User: How does a nanobody grip a site where exposed aromatic rings lie among loop backbone and lysines? The target is a DUF1905 domain-containing protein from Actinomycetota.

Target sequence: MVTKFKGVMIEWRGPSPFYFVPIPEGPSKKIKAMAAQLSYGWGVIPVLGKIGKTDFSTALIPKDGLYYLPIKNAVRFAEKLEVGSEVSVSISVGS

Starting nanobody: QVQLQESGGGLVQPGGSLRLSCAASGSISPINWMGWYRQTPGNQRELVATISSDLVPRYADSLKGRFTISRENAENTVYLQMNSLKPEDTAIYYCKYLQLSPDAELYGYWGQGTQVTVSS

Here is the predicted structure of the unmutated complex.
Amino acid sequence: MVTKFKGVMIEWRGPSPFYFVPIPEGPSKKIKAMAAQLSYGWGVIPVLGKIGKTDFSTALIPKDGLYYLPIKNAVRFAEKLEVGSEVSVSISVGS
Amino acid sequence: QVQLQESGGGLVQPGGSLRLSCAASGSISPINWMGWYRQTPGNQRELVATISSDLVPRYADSLKGRFTISRENAENTVYLQMNSLKPEDTAIYYCKYLQLSPDAELYGYWGQGTQVTVSS
């Protein structure tokens, strides 16, 4: 399944900053419906993603009723992503 | 590096209870999951339960009702309360720790295992 969405990149500040794009409710519901077939048994879901020209792999994190897409530093720097900016994302789930 | 120390296993009669503990130490991420697997001879490890650092539990469908997972975040310790134990619960129970690094990488760690034996 390929899902496209736009989301705003956020910074979560613990001892070290984490960067996420929260997935909107619509796409998050679609992903949740497939979760039993896709998860590691922990609620996280492996995905392949694309932002701009950059492909990456990571896992979706369930949080606050949605899924959050973690953003690697390499992706952030390659695509010049900034906290608070809207990001267009394509993810592939279940492949 | 994360190190896991399991405890609380042992010999118990059918119908009895045990509480397993697993403490994680080292380079702990604030975004993590802890859980338990079990293994009998000749079989693959079977997921029992997990719990996120946000305190959201998940259970294997076949094991709901008798086992309860909980955790103490201040000490990075997960517990598995096992009630109404049956001989088929006899297994090596393994702690599993999973964390998300700030660079969006997942790292997994296994404990050494603790034996639970349920017999009369």

Advisor: It has to cover the rings without stranding the polar groups beside them. In the starting model, CDR1 lies against the target's Trp12, Phe18 and Phe20, several binder side chains surround target Trp42, and CDR3 reaches target Lys72. All structures and binding effects here are computed, not measured. Numbering runs sequentially along each chain, without an antibody scheme.

User: The first trial changes the binder's isoleucine 31 to phenylalanine, leucine 98 to arginine and proline 102 to asparagine. What happens?

Advisor: The trio is predicted to strengthen binding and becomes the working design. In CDR1, Phe31 keeps the target's Trp12, Phe18 and Phe20 and also reaches Ile61. In CDR3, Arg98 still lies against target Trp42, while Asn102 hydrogen-bonds to target Ser16, which proline cannot do. No single mutation can take the credit.

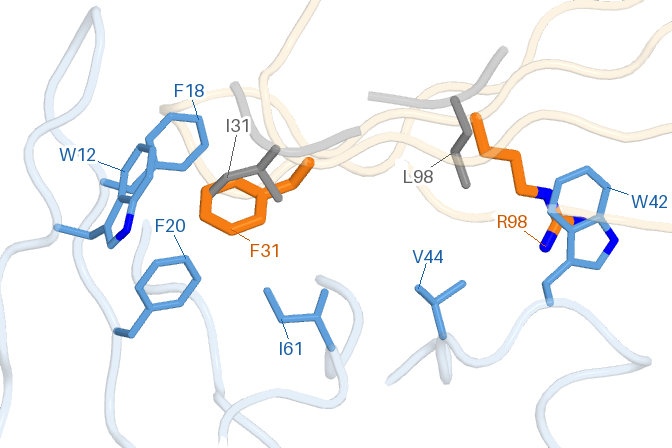
Isoleucine 31 to phenylalanine and leucine 98 to arginine, with old side chains gray, new ones orange and target residues, including Trp12, Phe18 and Trp42, blue. Each close-up shows one of several predicted models, with close polar atoms joined by dashes; only those that persist from model to model count as bonds in the text.

User: What about serine 29 to alanine, in CDR1?

Advisor: It ranks better and is carried forward. Ser29 only grazes target Phe18, and alanine has no steady partner, so the contacts do not explain the gain.

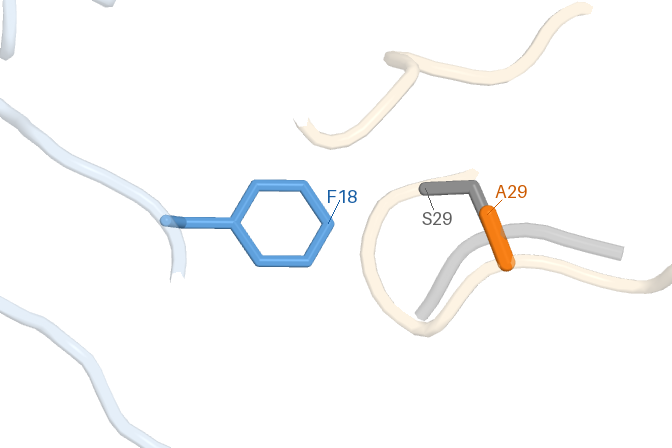
Serine 29 to alanine, beside target Phe18.

User: And glycine 35 to leucine with leucine 106 to alanine?

Advisor: The pair is expected to hurt badly, and no reliable complex emerges. Gly35 in CDR1 sits at the edge of target Trp42, and Leu106 in CDR3 rests on target Ala59. Added bulk at the former or lost packing at the latter could be responsible.

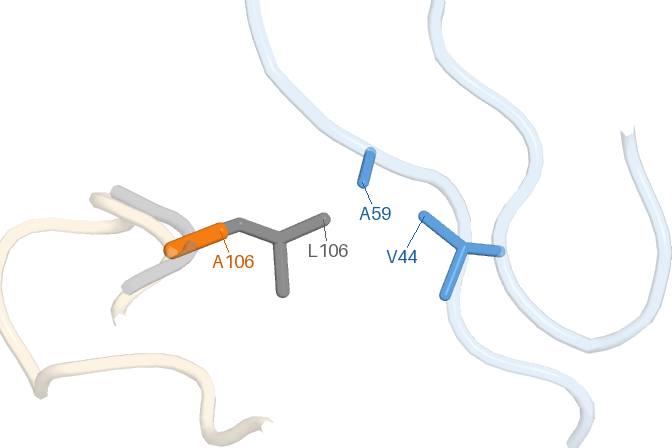
Leucine 106 to alanine, near target Val44 and Ala59.

User: How does asparagine 102 to tyrosine fare?

Advisor: This variant is predicted to bind far more weakly. Tyrosine still touches the target's Ser16 and Phe18, but the hydrogen bond to Ser16 disappears. Despite some new contacts elsewhere, binder Leu100 leaves target Phe20 and binder Asp103 leaves target Lys72. A compact amide seems to suit this loop better than a large ring.

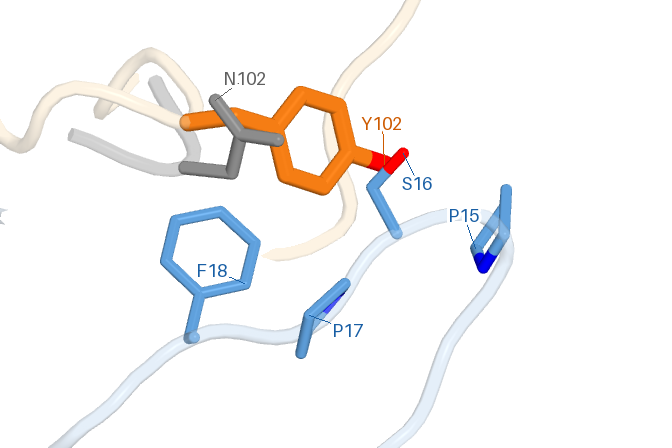
Asparagine 102 to tyrosine, with target Ser16, Pro17 and Phe18.

User: What does glycine 35 to tyrosine do alone?

Advisor: It is predicted to weaken binding. The ring only brushes the target's Trp42 and Val44, while the binder's Trp33 and Tyr37 both lose their hold on Trp42. Glycine probably leaves room for that target side chain to settle in.

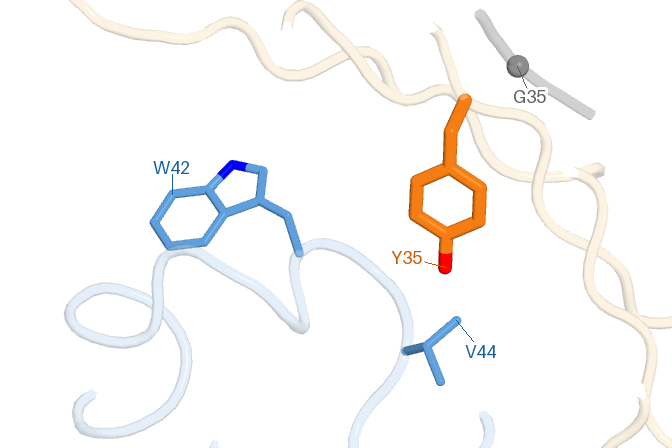
Glycine 35 to tyrosine, near target Trp42 and Val44.

User: Suppose threonine 50 goes to glutamine and leucine 100 to histidine.

Advisor: That ranks far worse, with no dependable binding mode. In the working design, Thr50 in CDR2 touches target Trp42 and hydrogen-bonds to the backbone of target Gly41. Leu100 nestles among the target's Phe18, Phe20, Ile61 and Pro70. Glutamine may be too long, or histidine too polar for those oily surroundings.

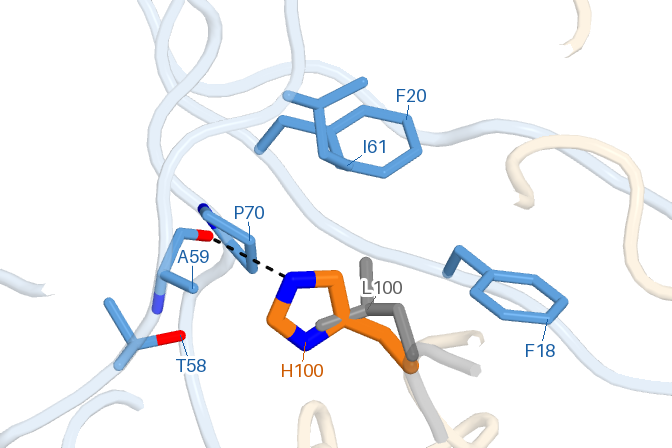
Leucine 100 to histidine, among target Phe18, Phe20, Ile61 and Pro70.

User: How about glycine 35 to serine with aspartate 103 to leucine?

Advisor: This is expected to be a much weaker binder, and its placement is uncertain. Asp103 in CDR3 lies against the target's Lys72 and Asn73 and hydrogen-bonds to the latter's backbone. A leucine side chain cannot make that bond, though serine near target Trp42 may share the blame.

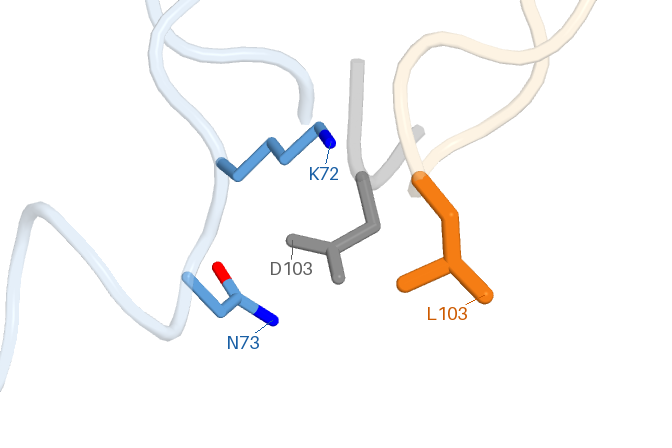
Aspartate 103 to leucine, beside target Lys72 and Asn73.

User: And lysine 96 to leucine, at the base of CDR3?

Advisor: Predicted binding is about the same, so the working design keeps lysine. Lys96 touches target Trp42 and leucine makes no lasting contact, which suggests that this contact is dispensable.

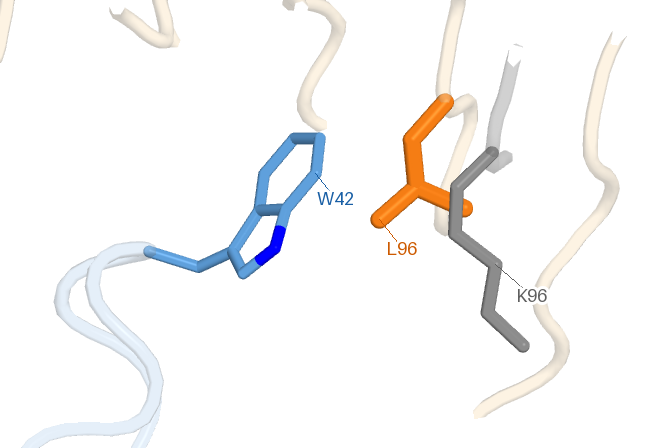
Lysine 96 to leucine, near target Trp42.

User: What follows from phenylalanine 31 to histidine plus asparagine 102 to arginine?

Advisor: Together they are predicted to weaken binding greatly. His31 loses the target's Trp12, Phe18 and Phe20, and Arg102 merely skims target Ser16 and Pro17, without the hydrogen bond. The binder's Pro30 and Leu100 also leave target Phe18, shifting toward target Pro15 and Pro17 respectively. The binder appears to slide off the aromatic patch, though either mutation could cause that.

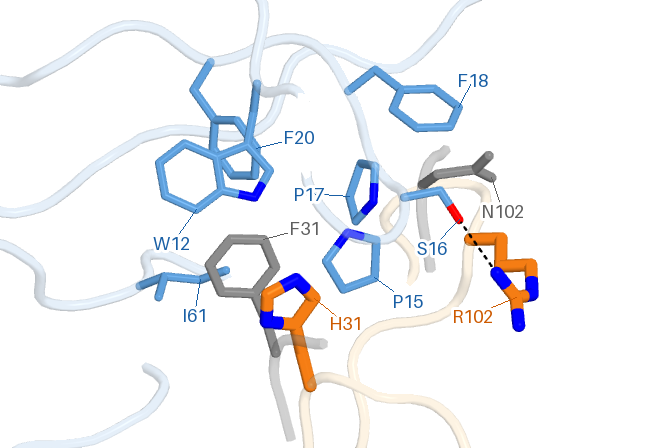
Phenylalanine 31 to histidine and asparagine 102 to arginine, with target Trp12, Ser16, Phe18 and Phe20.

User: Take threonine 50 to tyrosine, arginine 98 to lysine and glutamate 105 to lysine.

Advisor: The set ranks far worse and yields no trustworthy complex. Glu105 in CDR3 forms a salt bridge with target Lys72, so lysine there would put like charges together. Tyrosine at 50 might also crowd target Trp42, which binder Arg98 touches too. These effects cannot be separated.

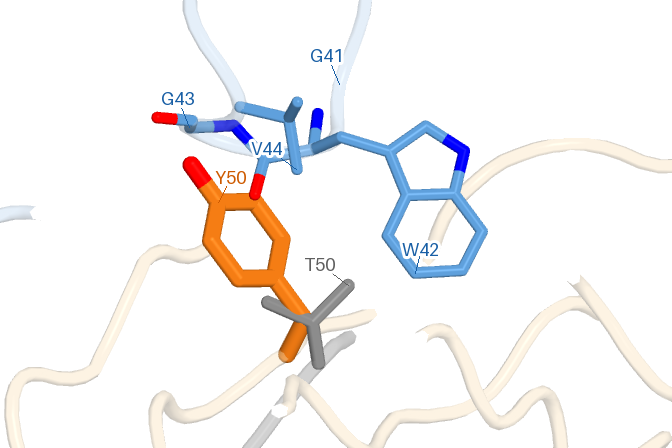
Threonine 50 to tyrosine, near target Gly41 and Trp42.

User: What about glycine 35 to tryptophan, leucine 100 to valine and aspartate 103 to leucine?

Advisor: The combination is expected to hurt. Trp35 gains a hydrogen bond to the backbone of target Trp42, but the binder's Trp33 loses its packing there and Tyr37 its hydrogen bond, much as with tyrosine at 35. The shorter Val100 touches the target's Ala59, Ile61 and Pro70 but misses Phe18 and Phe20. Leu103 gives up the bond to target Asn73. The new contacts apparently fail to repay these losses.

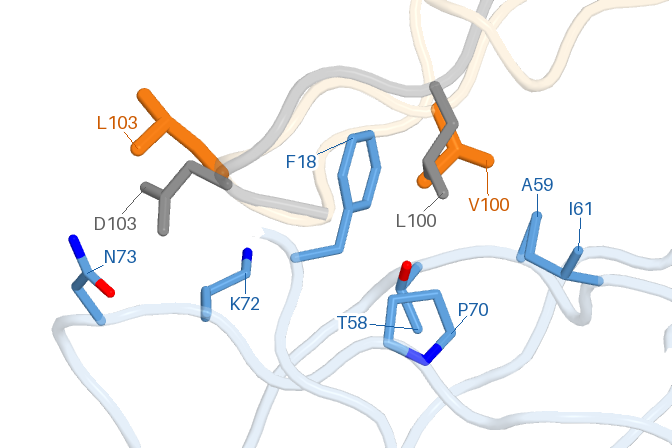
Leucine 100 to valine and aspartate 103 to leucine, with target Phe18, Ile61, Pro70 and Asn73.

User: And alanine 29 to lysine with arginine 98 to threonine?

Advisor: This variant is predicted to bind more tightly and becomes the working design. Lys29 has no steady target contact, and the smaller Thr98 still meets target Trp42. Binder Phe31 now reaches target Lys63, and binder Asn102 hydrogen-bonds to the backbone of target Ser16 and Pro17, while the binder's Tyr37 and Lys96 let go of Trp42. The binder may be seated better, but neither mutation is tested alone.

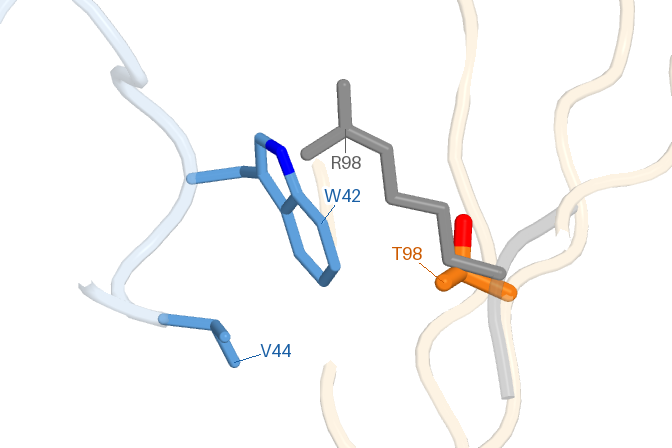
Arginine 98 to threonine, beside target Trp42 and Val44.

User: How do threonine 50 to glycine, aspartate 103 to glutamate and leucine 106 to lysine fare?

Advisor: They are expected to hurt severely, leaving the binding mode unresolved. Glycine removes a side chain from target Trp42, glutamate lengthens the one that bonds to target Asn73, and lysine brings charge to the nonpolar contact with target Ala59. Any of these might be costly.

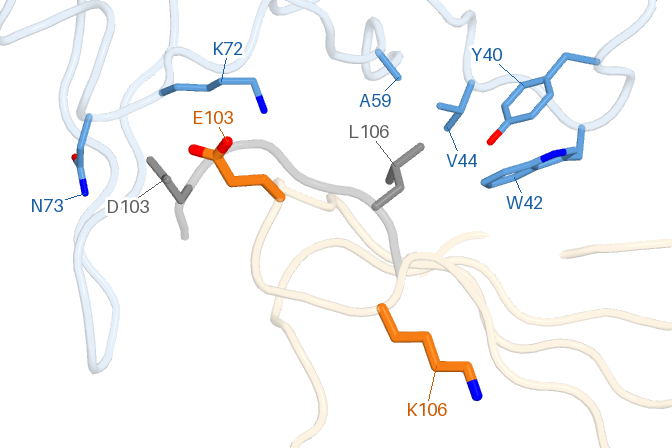
Aspartate 103 to glutamate and leucine 106 to lysine, laid onto the earlier design's pose near target Ala59, Lys72 and Asn73.

User: What does leucine 100 to phenylalanine do?

Advisor: It ranks far worse, with no convincing placement on the target. Both side chains are hydrophobic, so the space bounded by the target's Phe18, Phe20, Ile61 and Pro70 probably selects for shape as well, favoring a branched leucine over a broad, rigid ring.

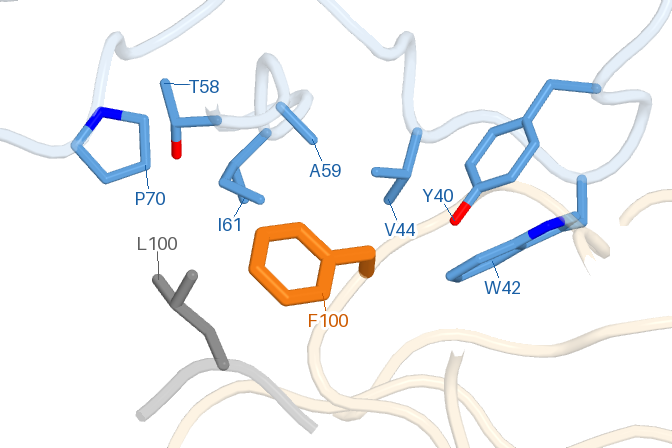
Leucine 100 to phenylalanine, laid onto the earlier design's pose near target Ala59, Ile61 and Pro70.

User: Consider phenylalanine 31 to isoleucine, threonine 98 to leucine and asparagine 102 to proline.

Advisor: Restoring these starting residues is predicted to give a much weaker binder. Ile31 keeps the aromatic patch but loses target Lys63, Pro102 cannot bond to the backbone of target Ser16 and Pro17, and binder Asp103 slips off target Lys72. Leu98 still touches target Trp42, and the binder's Tyr37 and Lys96 return to it, evidently without compensating.

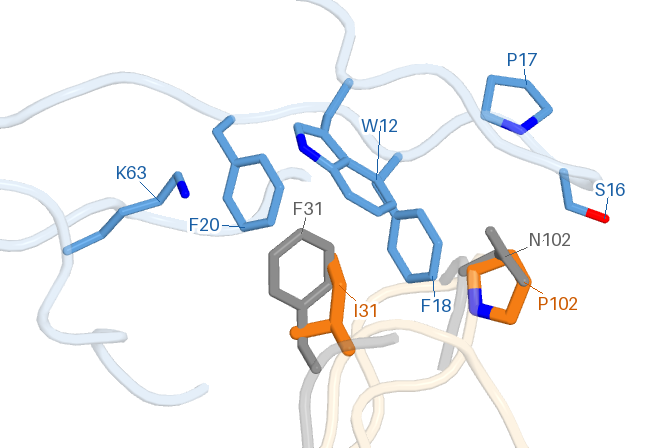
Phenylalanine 31 to isoleucine and asparagine 102 to proline, with target Trp12, Ser16, Phe18 and Lys63.

User: And tryptophan 33 to isoleucine, threonine 98 to tyrosine and leucine 106 to lysine?

Advisor: These are predicted to weaken binding sharply, and no reliable complex forms in the model. Trp33 in CDR1 spans the target's Trp42, Val44 and Ile61, a reach isoleucine is unlikely to match. A bulky ring beside Trp42, or a charge at target Ala59, could also matter.

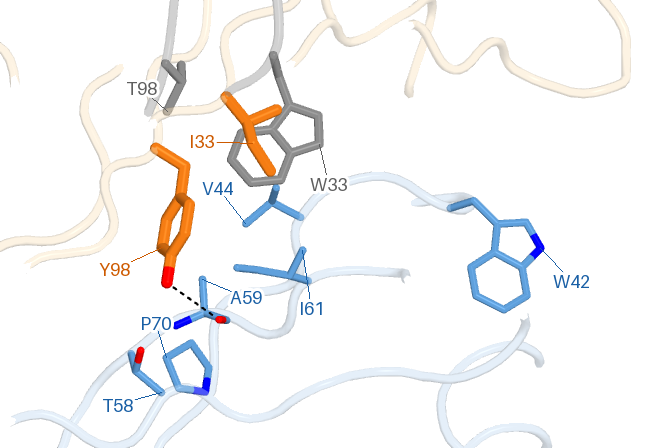
Tryptophan 33 to isoleucine and threonine 98 to tyrosine, near target Trp42, Val44 and Ile61.

User: What about proline 30 to valine with leucine 100 to alanine?

Advisor: The pair ranks far worse, and its position on the target is unclear. Pro30 in CDR1 rests on the target's Trp12 and Phe18, and Leu100 also covers Phe18. Valine could loosen the loop and alanine could leave a cavity, both at the same patch.

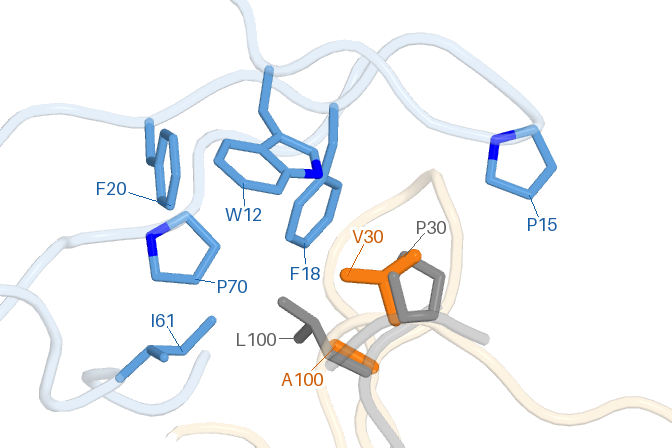
Leucine 100 to alanine and proline 30 to valine, with target Trp12, Phe18, Phe20 and Pro70.

User: Which design comes out best, and what does this target want?

Advisor: The best carries serine 29 to lysine, isoleucine 31 to phenylalanine, leucine 98 to threonine and proline 102 to asparagine. It ranks far better than the start, with a confidently modelled interface.

Final nanobody: QVQLQESGGGLVQPGGSLRLSCAASGSIKPFNWMGWYRQTPGNQRELVATISSDLVPRYADSLKGRFTISRENAENTVYLQMNSLKPEDTAIYYCKYTQLSNDAELYGYWGQGTQVTVSS

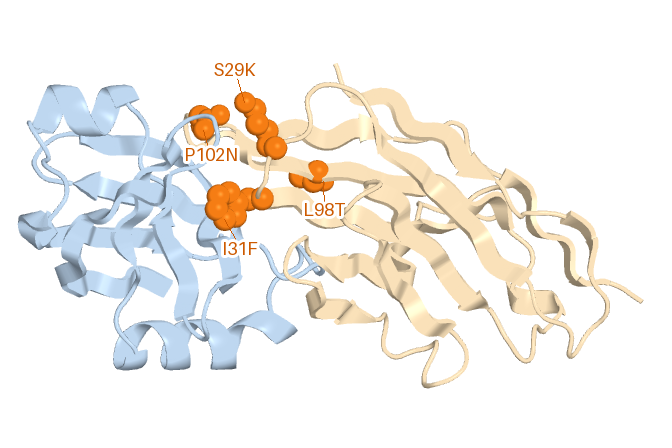
The whole final complex, with the target pale blue, the binder pale orange and side chains that differ from the start as orange spheres.

The predictions favor close-fitting hydrophobic cover for the target's Trp12, Phe18 and Phe20, supplied by binder Pro30, Phe31 and Leu100. Around target Trp42, they favor the binder's broad Trp33, compact threonines at 50 and 98, and glycine at 35. At the rim, they favor binder Asn102 against the backbone of target Ser16 and Pro17, Asp103 and Glu105 near target Lys72, and Leu106 on target Ala59. Binder positions 29 and 96 appear more tolerant.

Single mutations argue most clearly against large rings at binder positions 35, 100 and 102. Shrinking Leu100, making the hydrophobic contacts polar or removing the acids near target Lys72 also looks unfavorable, though that evidence comes only from combined mutations.